The target is a carrier domain-containing protein from Bowmanella: MDIQTKLTELLSNVLSRPATDFNADTRLLGEMPDFDSMALMLLLTEVSQSFSLEVQDAGFDSETFYSVATLTDFIKKAKANA

The starting binder is a nanobody, numbered sequentially along its chain: QVQLVESGGGLVQPGGSLRLSCAASRSFDGAYSMGWYRQAPGKERESVASHNYDGKTRYADSVKGRFTISRDNAKNTVYLQMNSLKPEDTAVYYCTTFNIETFLLSWGQGTQVTVSS

Here is the predicted structure of the unmutated complex.
């Protein structure tokens, strides 16, 4: 399954929004009011499990969560370095 | 850094209750969110209950009405009160915290809860 497609499914579950709300350009942190601290905590856990990543080792910051595209790129880079 | 120590797990009969505690090594000042996750053998870790720093809570559908998350800021401790326990609640329960200002995610080592007759 495509990384962006899987990420969109995770976002849909965590935020309780339809997957069609999310495309590559969709802004996340600072734009969606429901993309808050608790949503980030939940999402990071789901990403770690779904992509078999050590997210605390991969390094992330506010720019990581700017958009679906930036988060997809983070996951791609983290997988390549695993 | 925040160190988390869980306690309160054990063996309990169906219908029983347990209260889990998660003591933090530092104050929860600032933008900390807190949560309880669980992992049963052969399954992925799942969110059970979460508490945002503004007081908002979220529960898994399977535990709503039975589990309650709370926090005691004077003791730097978060609790999970688990009532009406079922065998499917058997899992290792993990405490977690996340600070959105520092992007620091922390996990405890887990505490075993076993619900069996």
């Amino acid at each position: 399954m495509d990384i962006q497609t899987k990420l969109t499914e995770l976002l849909s579950n965590v935020l309780s929004r339809p997957a069609t709300d999310f495309n590559a350009d969709t802004r996340l942190l600072g734009e969606m009011p429901d993309f808050d601290s608790m949503a980030l905590m939940l999402l990071l856990t789901e990403v770690s499990q779904s992509f078999s990543l050590e997210v605390q080792d991969a390094g992330f910051d506010s720019e990581t969560f700017y958009s679906v595209a930036t988060l997809t790129d983070f996951i791609k880079k983290a997988k390549a370095n695993a | 850094q925040v160190q988390l120590v869980e306690s309160g797990g054990g063996l309990v009969q169906p219908g029983g209750s347990l209260r889990l505690s998660c003591a933090a090594s530092r104050s929860f000042d600032g933008a900390y969110s807190m949560g309880w996750y669980r992992q049963a053998p052969g399954k992925e870790r799942e969110s059970v209950a979460s508490h945002n720093y503004d007081g908002k809570t979220r529960y898994a559908d399977s535990v709503k009405g039975r589990f309650t998350i709370s926090r005691d800021n004077a003791k730097n401790t978060v609790y999970l009160q688990m009532n009406s326990l079922k065998p499917e609640d058997t899992a290792v329960y993990y405490c977690t915290t996340f600070n959105i200002e520092t992007f620091l995610l922390s996990w405890g080592q887990g505490t075993q809860v076993t619900v069996s007759s």

The site combines a largely hydrophobic helical surface (M38, L40, M41, L42, L44, F65), loop residues L29 and F60, and polar residues including D36, S37 and T45. The nanobody meets it with all three CDR loops and some framework. Every structure and binding outcome here is computed, not measured. Substitutions are always in the binder, and the baseline is the best design so far.

Q: How does predicted affinity change with S50R and I100A?

A: It falls sharply, and the variant has no reliable modeled pose. Binder S50 rests against target M38, and I100 against target D36, S37 and L40. Arginine may crowd the first spot, while alanine may underfill the second.

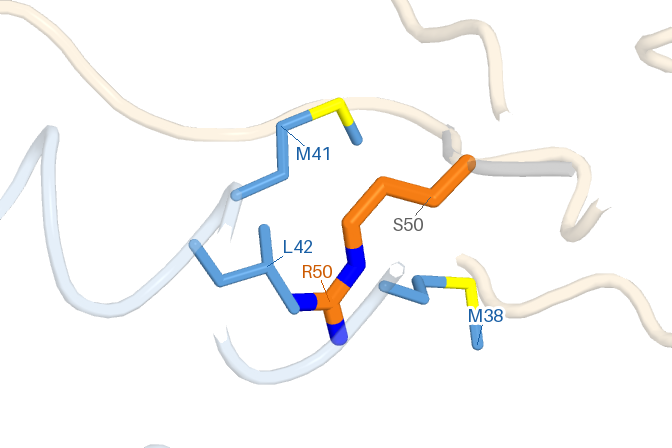
S50R overlaid on the earlier design's pose near target M38, M41 and L42, with the old side chain gray, the new one orange and target residues blue. In every panel, a dashed line is a polar contact in that particular model; only those that persist from model to model count as bonds in the text.

Q: Would the K56R, L105F variant outcompete the baseline?

A: No, it is predicted to lose. Binder K56 forms a salt bridge with target D36, and L105 grazes target M41 and L44. Arginine keeps the charge, so the bulkier phenylalanine may be the problem, but the pose is too uncertain to tell.

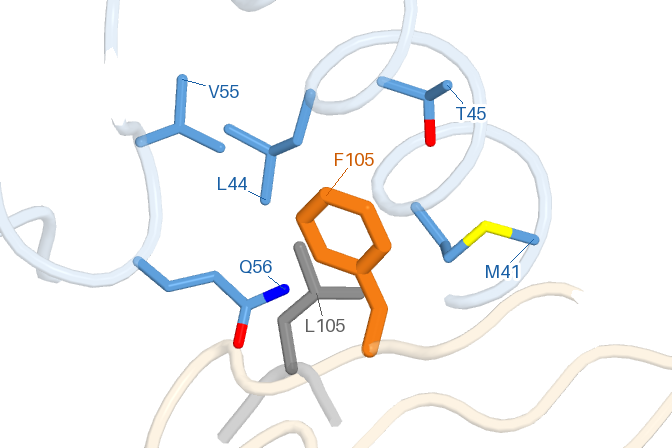
L105F near target M41, L44 and Q56.

Q: Does M34V with F103M match, exceed or fall short of the baseline's predicted binding?

A: It exceeds it and becomes the baseline. In CDR3, M103 keeps the ring's contacts with target F60, D61, S62 and F65, and trades L29 for L40. Flexible methionine may fit this patch better, though the substitutions share the credit. Binder V34, like its predecessor, only brushes target M41.

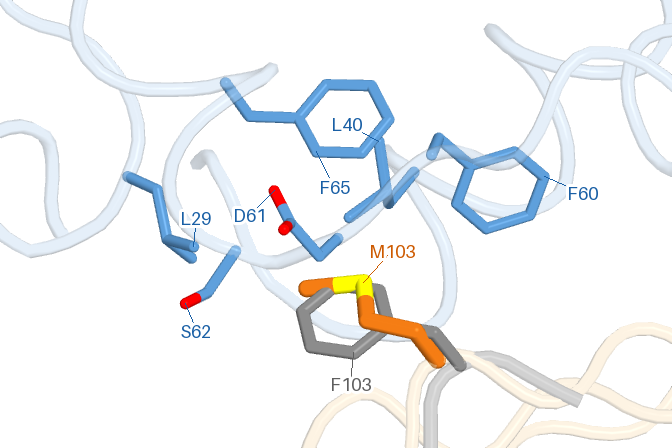
F103M among target L29, L40, F60, D61, S62 and F65.

Q: Up, down or flat: predicted binding after V34K, H51Y and N52Y?

A: Far down, with no dependable pose. Binder N52 hydrogen-bonds to target D36 and the M38 backbone, so close that tyrosine may not fit. Positions 34 and 51 hardly touch the target, and changing them could disturb the nanobody's own fold.

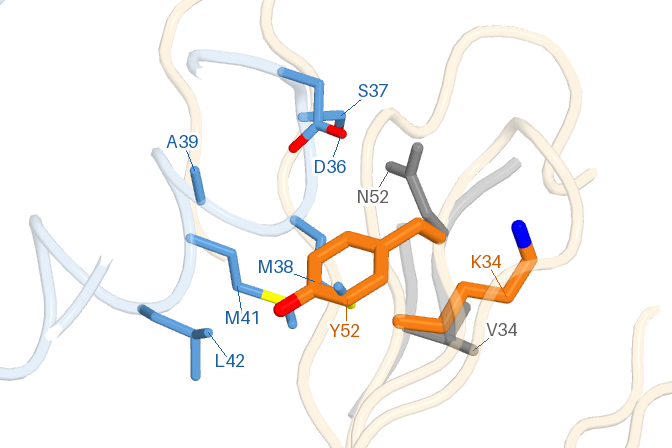
N52Y and V34K overlaid on the earlier design's pose near target D36, S37, M38 and M41.

Q: Where does the S33A, N52G, K56R variant land in predicted binding?

A: Above the baseline, so all three carry forward. Binder A33 loses serine's hydrogen bonds to target S37 but still nestles against S37, M38 and M41. G52 gives up asparagine's hydrogen bonds, and R56 preserves the salt bridge to target D36. The contacts don't explain the gain, though smaller side chains may ease crowding around M38.

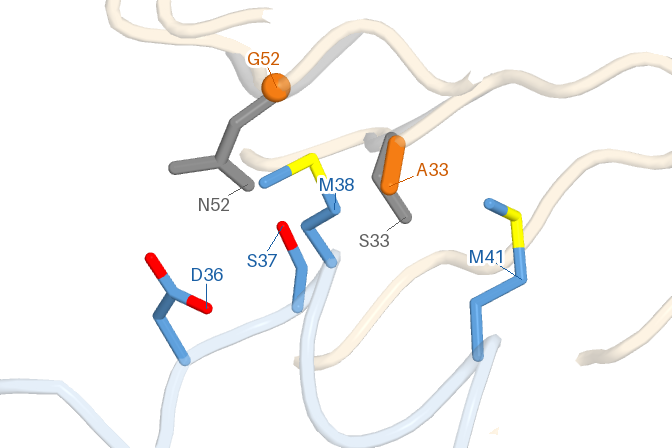
S33A and N52G beside target D36, S37, M38 and M41.

Q: Where does predicted binding stand with V34Y, G52A, F98L and I100V?

A: Behind the baseline. Binder A52 gains contact with target M38, and Y34 stays marginal, but CDR3 covers less. L98 loses target S37 and F60, while V100 loses L29, D36 and L40. Shrinking both hydrophobic side chains plausibly leaves gaps.

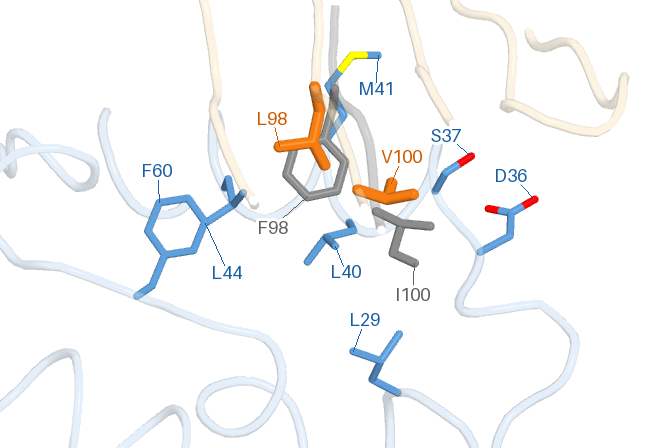
F98L and I100V near target L29, S37, L40, M41 and F60.

Q: What happens to predicted affinity with Y32I, G52P, R58D and L105I?

A: It drops steeply, and no trustworthy pose emerges. In the baseline, binder R58 hydrogen-bonds to the backbone of target N13 and V14, L105 contacts target Q56, and Y32 is peripheral. The charge reversal at 58 or a rigid proline in CDR2 could be responsible.

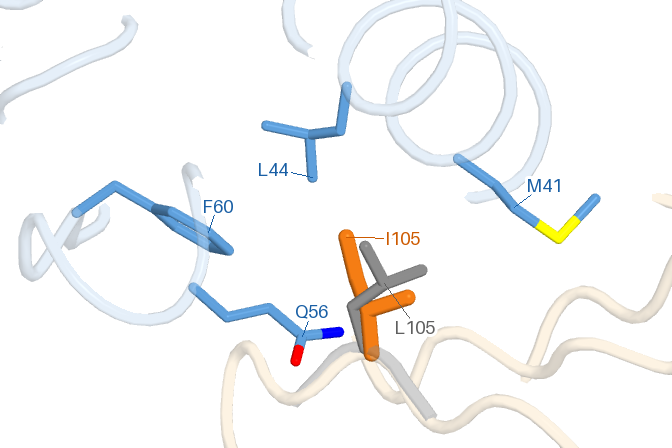
L105I overlaid on the earlier design's pose near target M41, L44, Q56 and F60.

Q: Would a variant with G52I, T97G, F98Y and M103K beat the baseline?

A: No, it is expected to lose badly, and its pose is uncertain. Binder F98 and M103 both lie against target F60 and its neighbors, where an added hydroxyl or charge may be costly to bury. Isoleucine may also crowd target M38, and G97 may loosen CDR3.

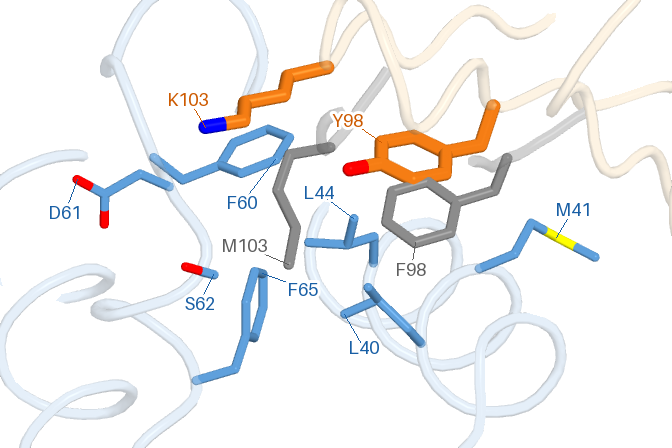
F98Y and M103K near target L40, M41, L44, F60 and F65.

Q: Is predicted binding retained, exceeded or reduced with G52D, T97F and F98Y?

A: It is greatly reduced, again without a credible pose. Tyrosine at 98 is a repeat suspect, but D52 also brings negative charge toward target D36, and F97 adds bulk where threonine only skims target M41.

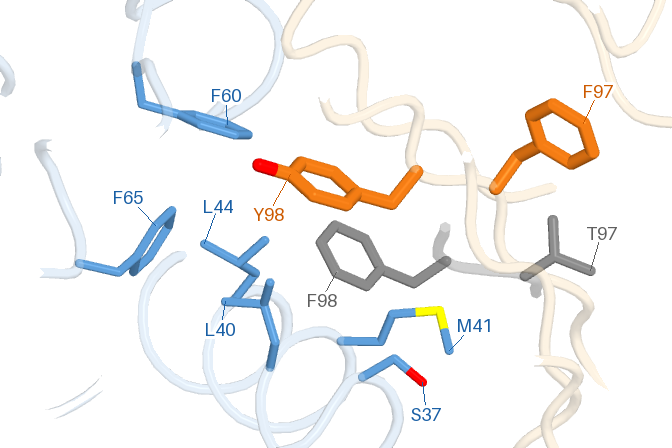
F98Y and T97F near target L40, M41, L44 and F60.

Q: Does predicted binding go up, down or stay flat after Y32I, R58K and L104E?

A: Up, and this variant becomes the baseline. Binder K58 gives up arginine's hydrogen bonds to the backbone of target N13 and V14, so those appear dispensable. I32 still just grazes target S37, and position 104 has no lasting contact before or after. Nothing here accounts for the gain.

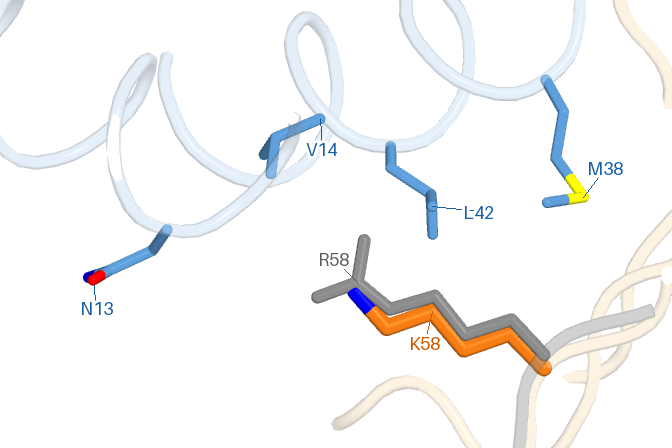
R58K near target N13, V14, M38 and L42.

Q: Where does the R56K, T96L, F98L variant fall in predicted binding?

A: Far below the baseline. Binder K56 keeps the salt bridge to target D36 but loses M38, and L96 touches target M41 as threonine does. L98 again misses target S37 and F60. Framework hydrogen bonds to target T45 and Q49 also vanish, suggesting that the nanobody shifts.

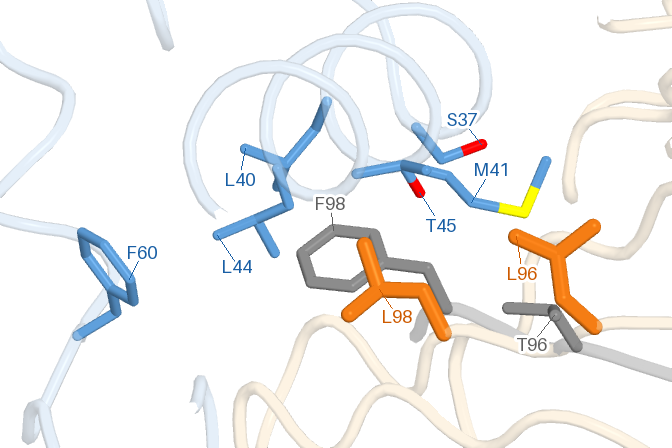
F98L and T96L near target L40, M41, L44, T45 and F60.

Q: How does the F28I, A31G variant compare in predicted binding?

A: It is about level, so the baseline stays. In CDR1, position 28 has no consistent target contact either way. G31 gains a backbone hydrogen bond to target S37, with no evident benefit.

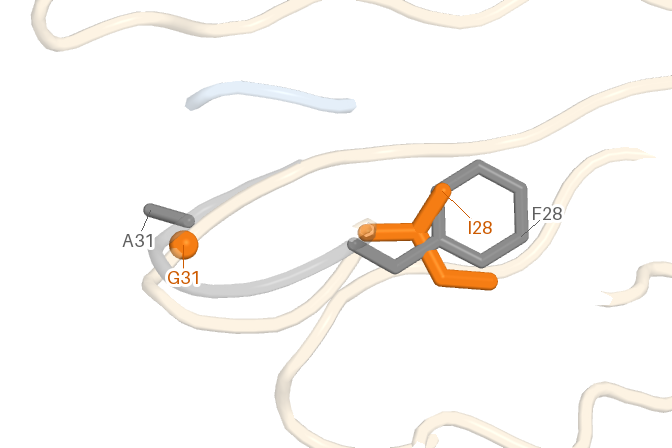
A31G and F28I, with no target residue close enough to draw.

Q: How does predicted affinity respond to R56D and T97N?

A: It falls. Binder D56 loses the salt bridge to target D36 and most of its contact with M38, while position 97 still only brushes target M41. Replacing a positive partner for D36 with another acid is the likely cost.

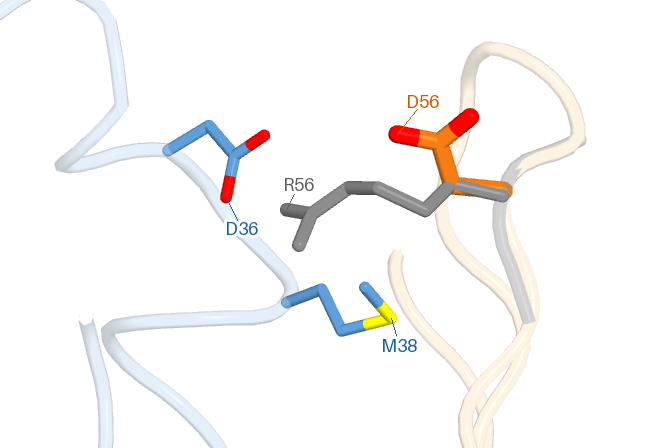
R56D beside target D36 and M38.

Q: Would the R56Y, F98M, I100Y variant win out over the baseline?

A: No, it is predicted to lose heavily and has no convincing pose. Tyrosine at 56 cannot form the salt bridge to target D36. Meanwhile, M98 removes the ring lying across target L40, M41 and L44, and Y100 may be too large beside target L29.

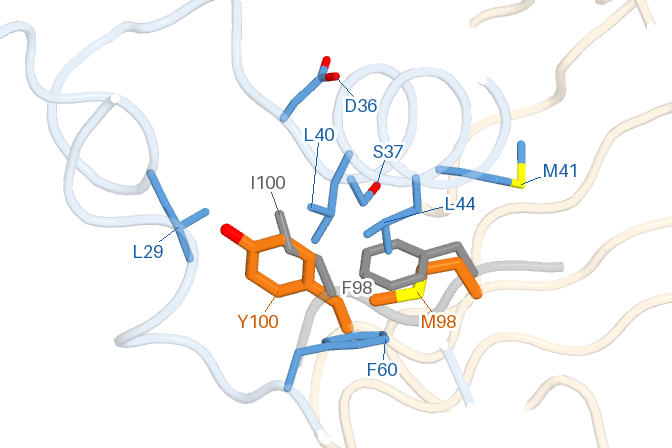
F98M and I100Y near target L29, D36, L40, M41 and L44.

Q: Does the A33N, S50M, D54K variant keep, exceed or miss the baseline's predicted binding?

A: It falls far short. Locally, things look attractive: binder N33 hydrogen-bonds to target S37, M50 reaches beyond M38 to M41 and L42, and K54 removes a negative charge near D36. But N33 loses alanine's close fit, F98 loses target S37, and I100 loses L29 and D36. The larger side chains may push CDR3 out of place.

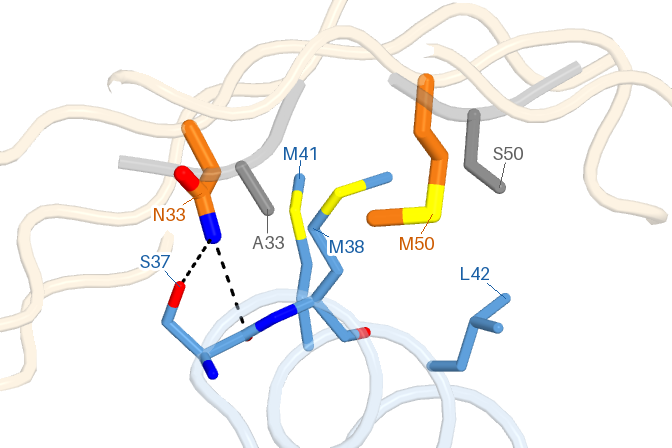
A33N and S50M near target S37, M38, M41 and L42.

Q: Up, down or flat: predicted binding with F28I, A31G, Y53D and E101N?

A: Up, and all four carry forward. Binder D53 hydrogen-bonds to target S37, where tyrosine has no stable contact. Positions 28 and 101 stay clear of the target, and G31 only grazes S37. Since F28I and A31G are neutral as a pair, the new bond is a plausible cause, though E101N may contribute.

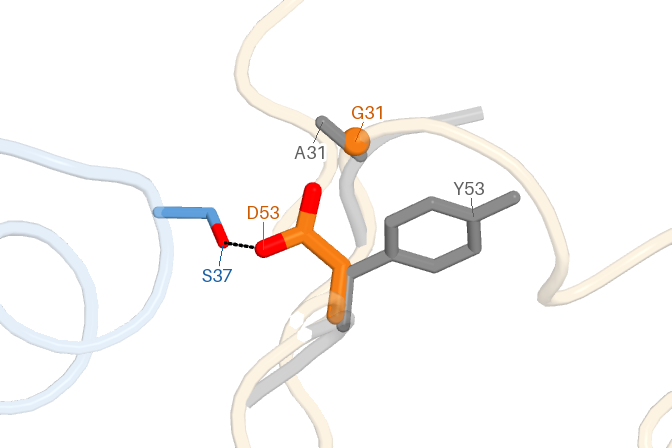
Y53D and A31G near target S37.

Q: Where does the G35A, F98W variant land in predicted binding?

A: Far below the baseline. Binder W98 touches the same target residues as phenylalanine, and A35 presses closer to target M41. However, binder T96 loses M41 and I100 loses target D36, so the added bulk may be displacing neighbors.

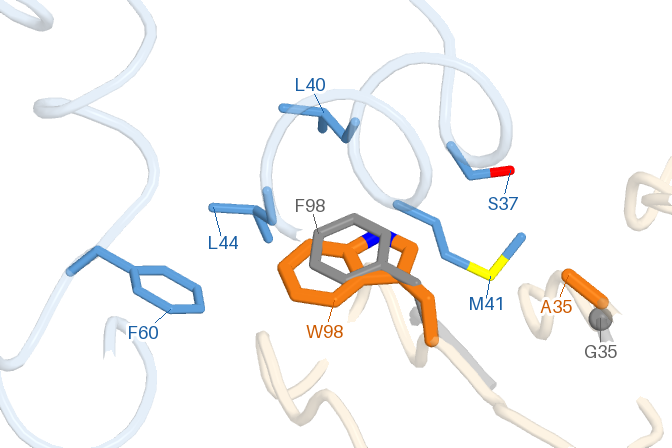
F98W and G35A near target S37, L40, M41, L44 and F60.

The best design overall is the F28I, A31G, Y53D, E101N variant, which inherits the earlier gains. It has a confidently modeled interface and is predicted to bind far better than the start: QVQLVESGGGLVQPGGSLRLSCAASRSIDGGIAVGWYRQAPGKERESVASHGDDGRTKYADSVKGRFTISRDNAKNTVYLQMNSLKPEDTAVYYCTTFNINTMELSWGQGTQVTVSS

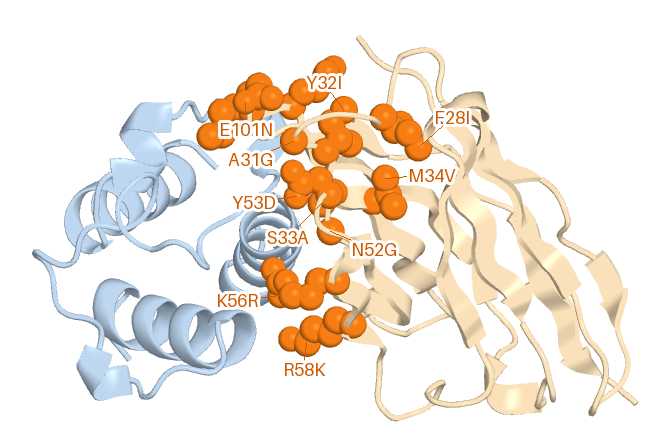
The final complex, with the target pale blue, the binder pale orange and side chains that differ from the start as orange spheres.

The predictions favor a closely fitted hydrophobic CDR3. Binder F98 covers target L40, M41, L44 and F60, I100 meets L29 and L40, and M103 lies against F60 and F65. Every variant replacing F98 or I100 fares worse, though always with other substitutions present. Framework Y37 and W107 support the interface at target T45.

Around target M38, the models prefer small side chains: alanine at binder position 33, serine at 50 and glycine at 52. At the polar edge, they favor a positive residue at 56 to pair with target D36, and probably a hydrogen-bond acceptor at 53 for target S37. They argue against crowding M38 and M41, putting polar groups on the hydrophobic patch, removing the positive charge at 56, or adding contacts that cost CDR3 its own.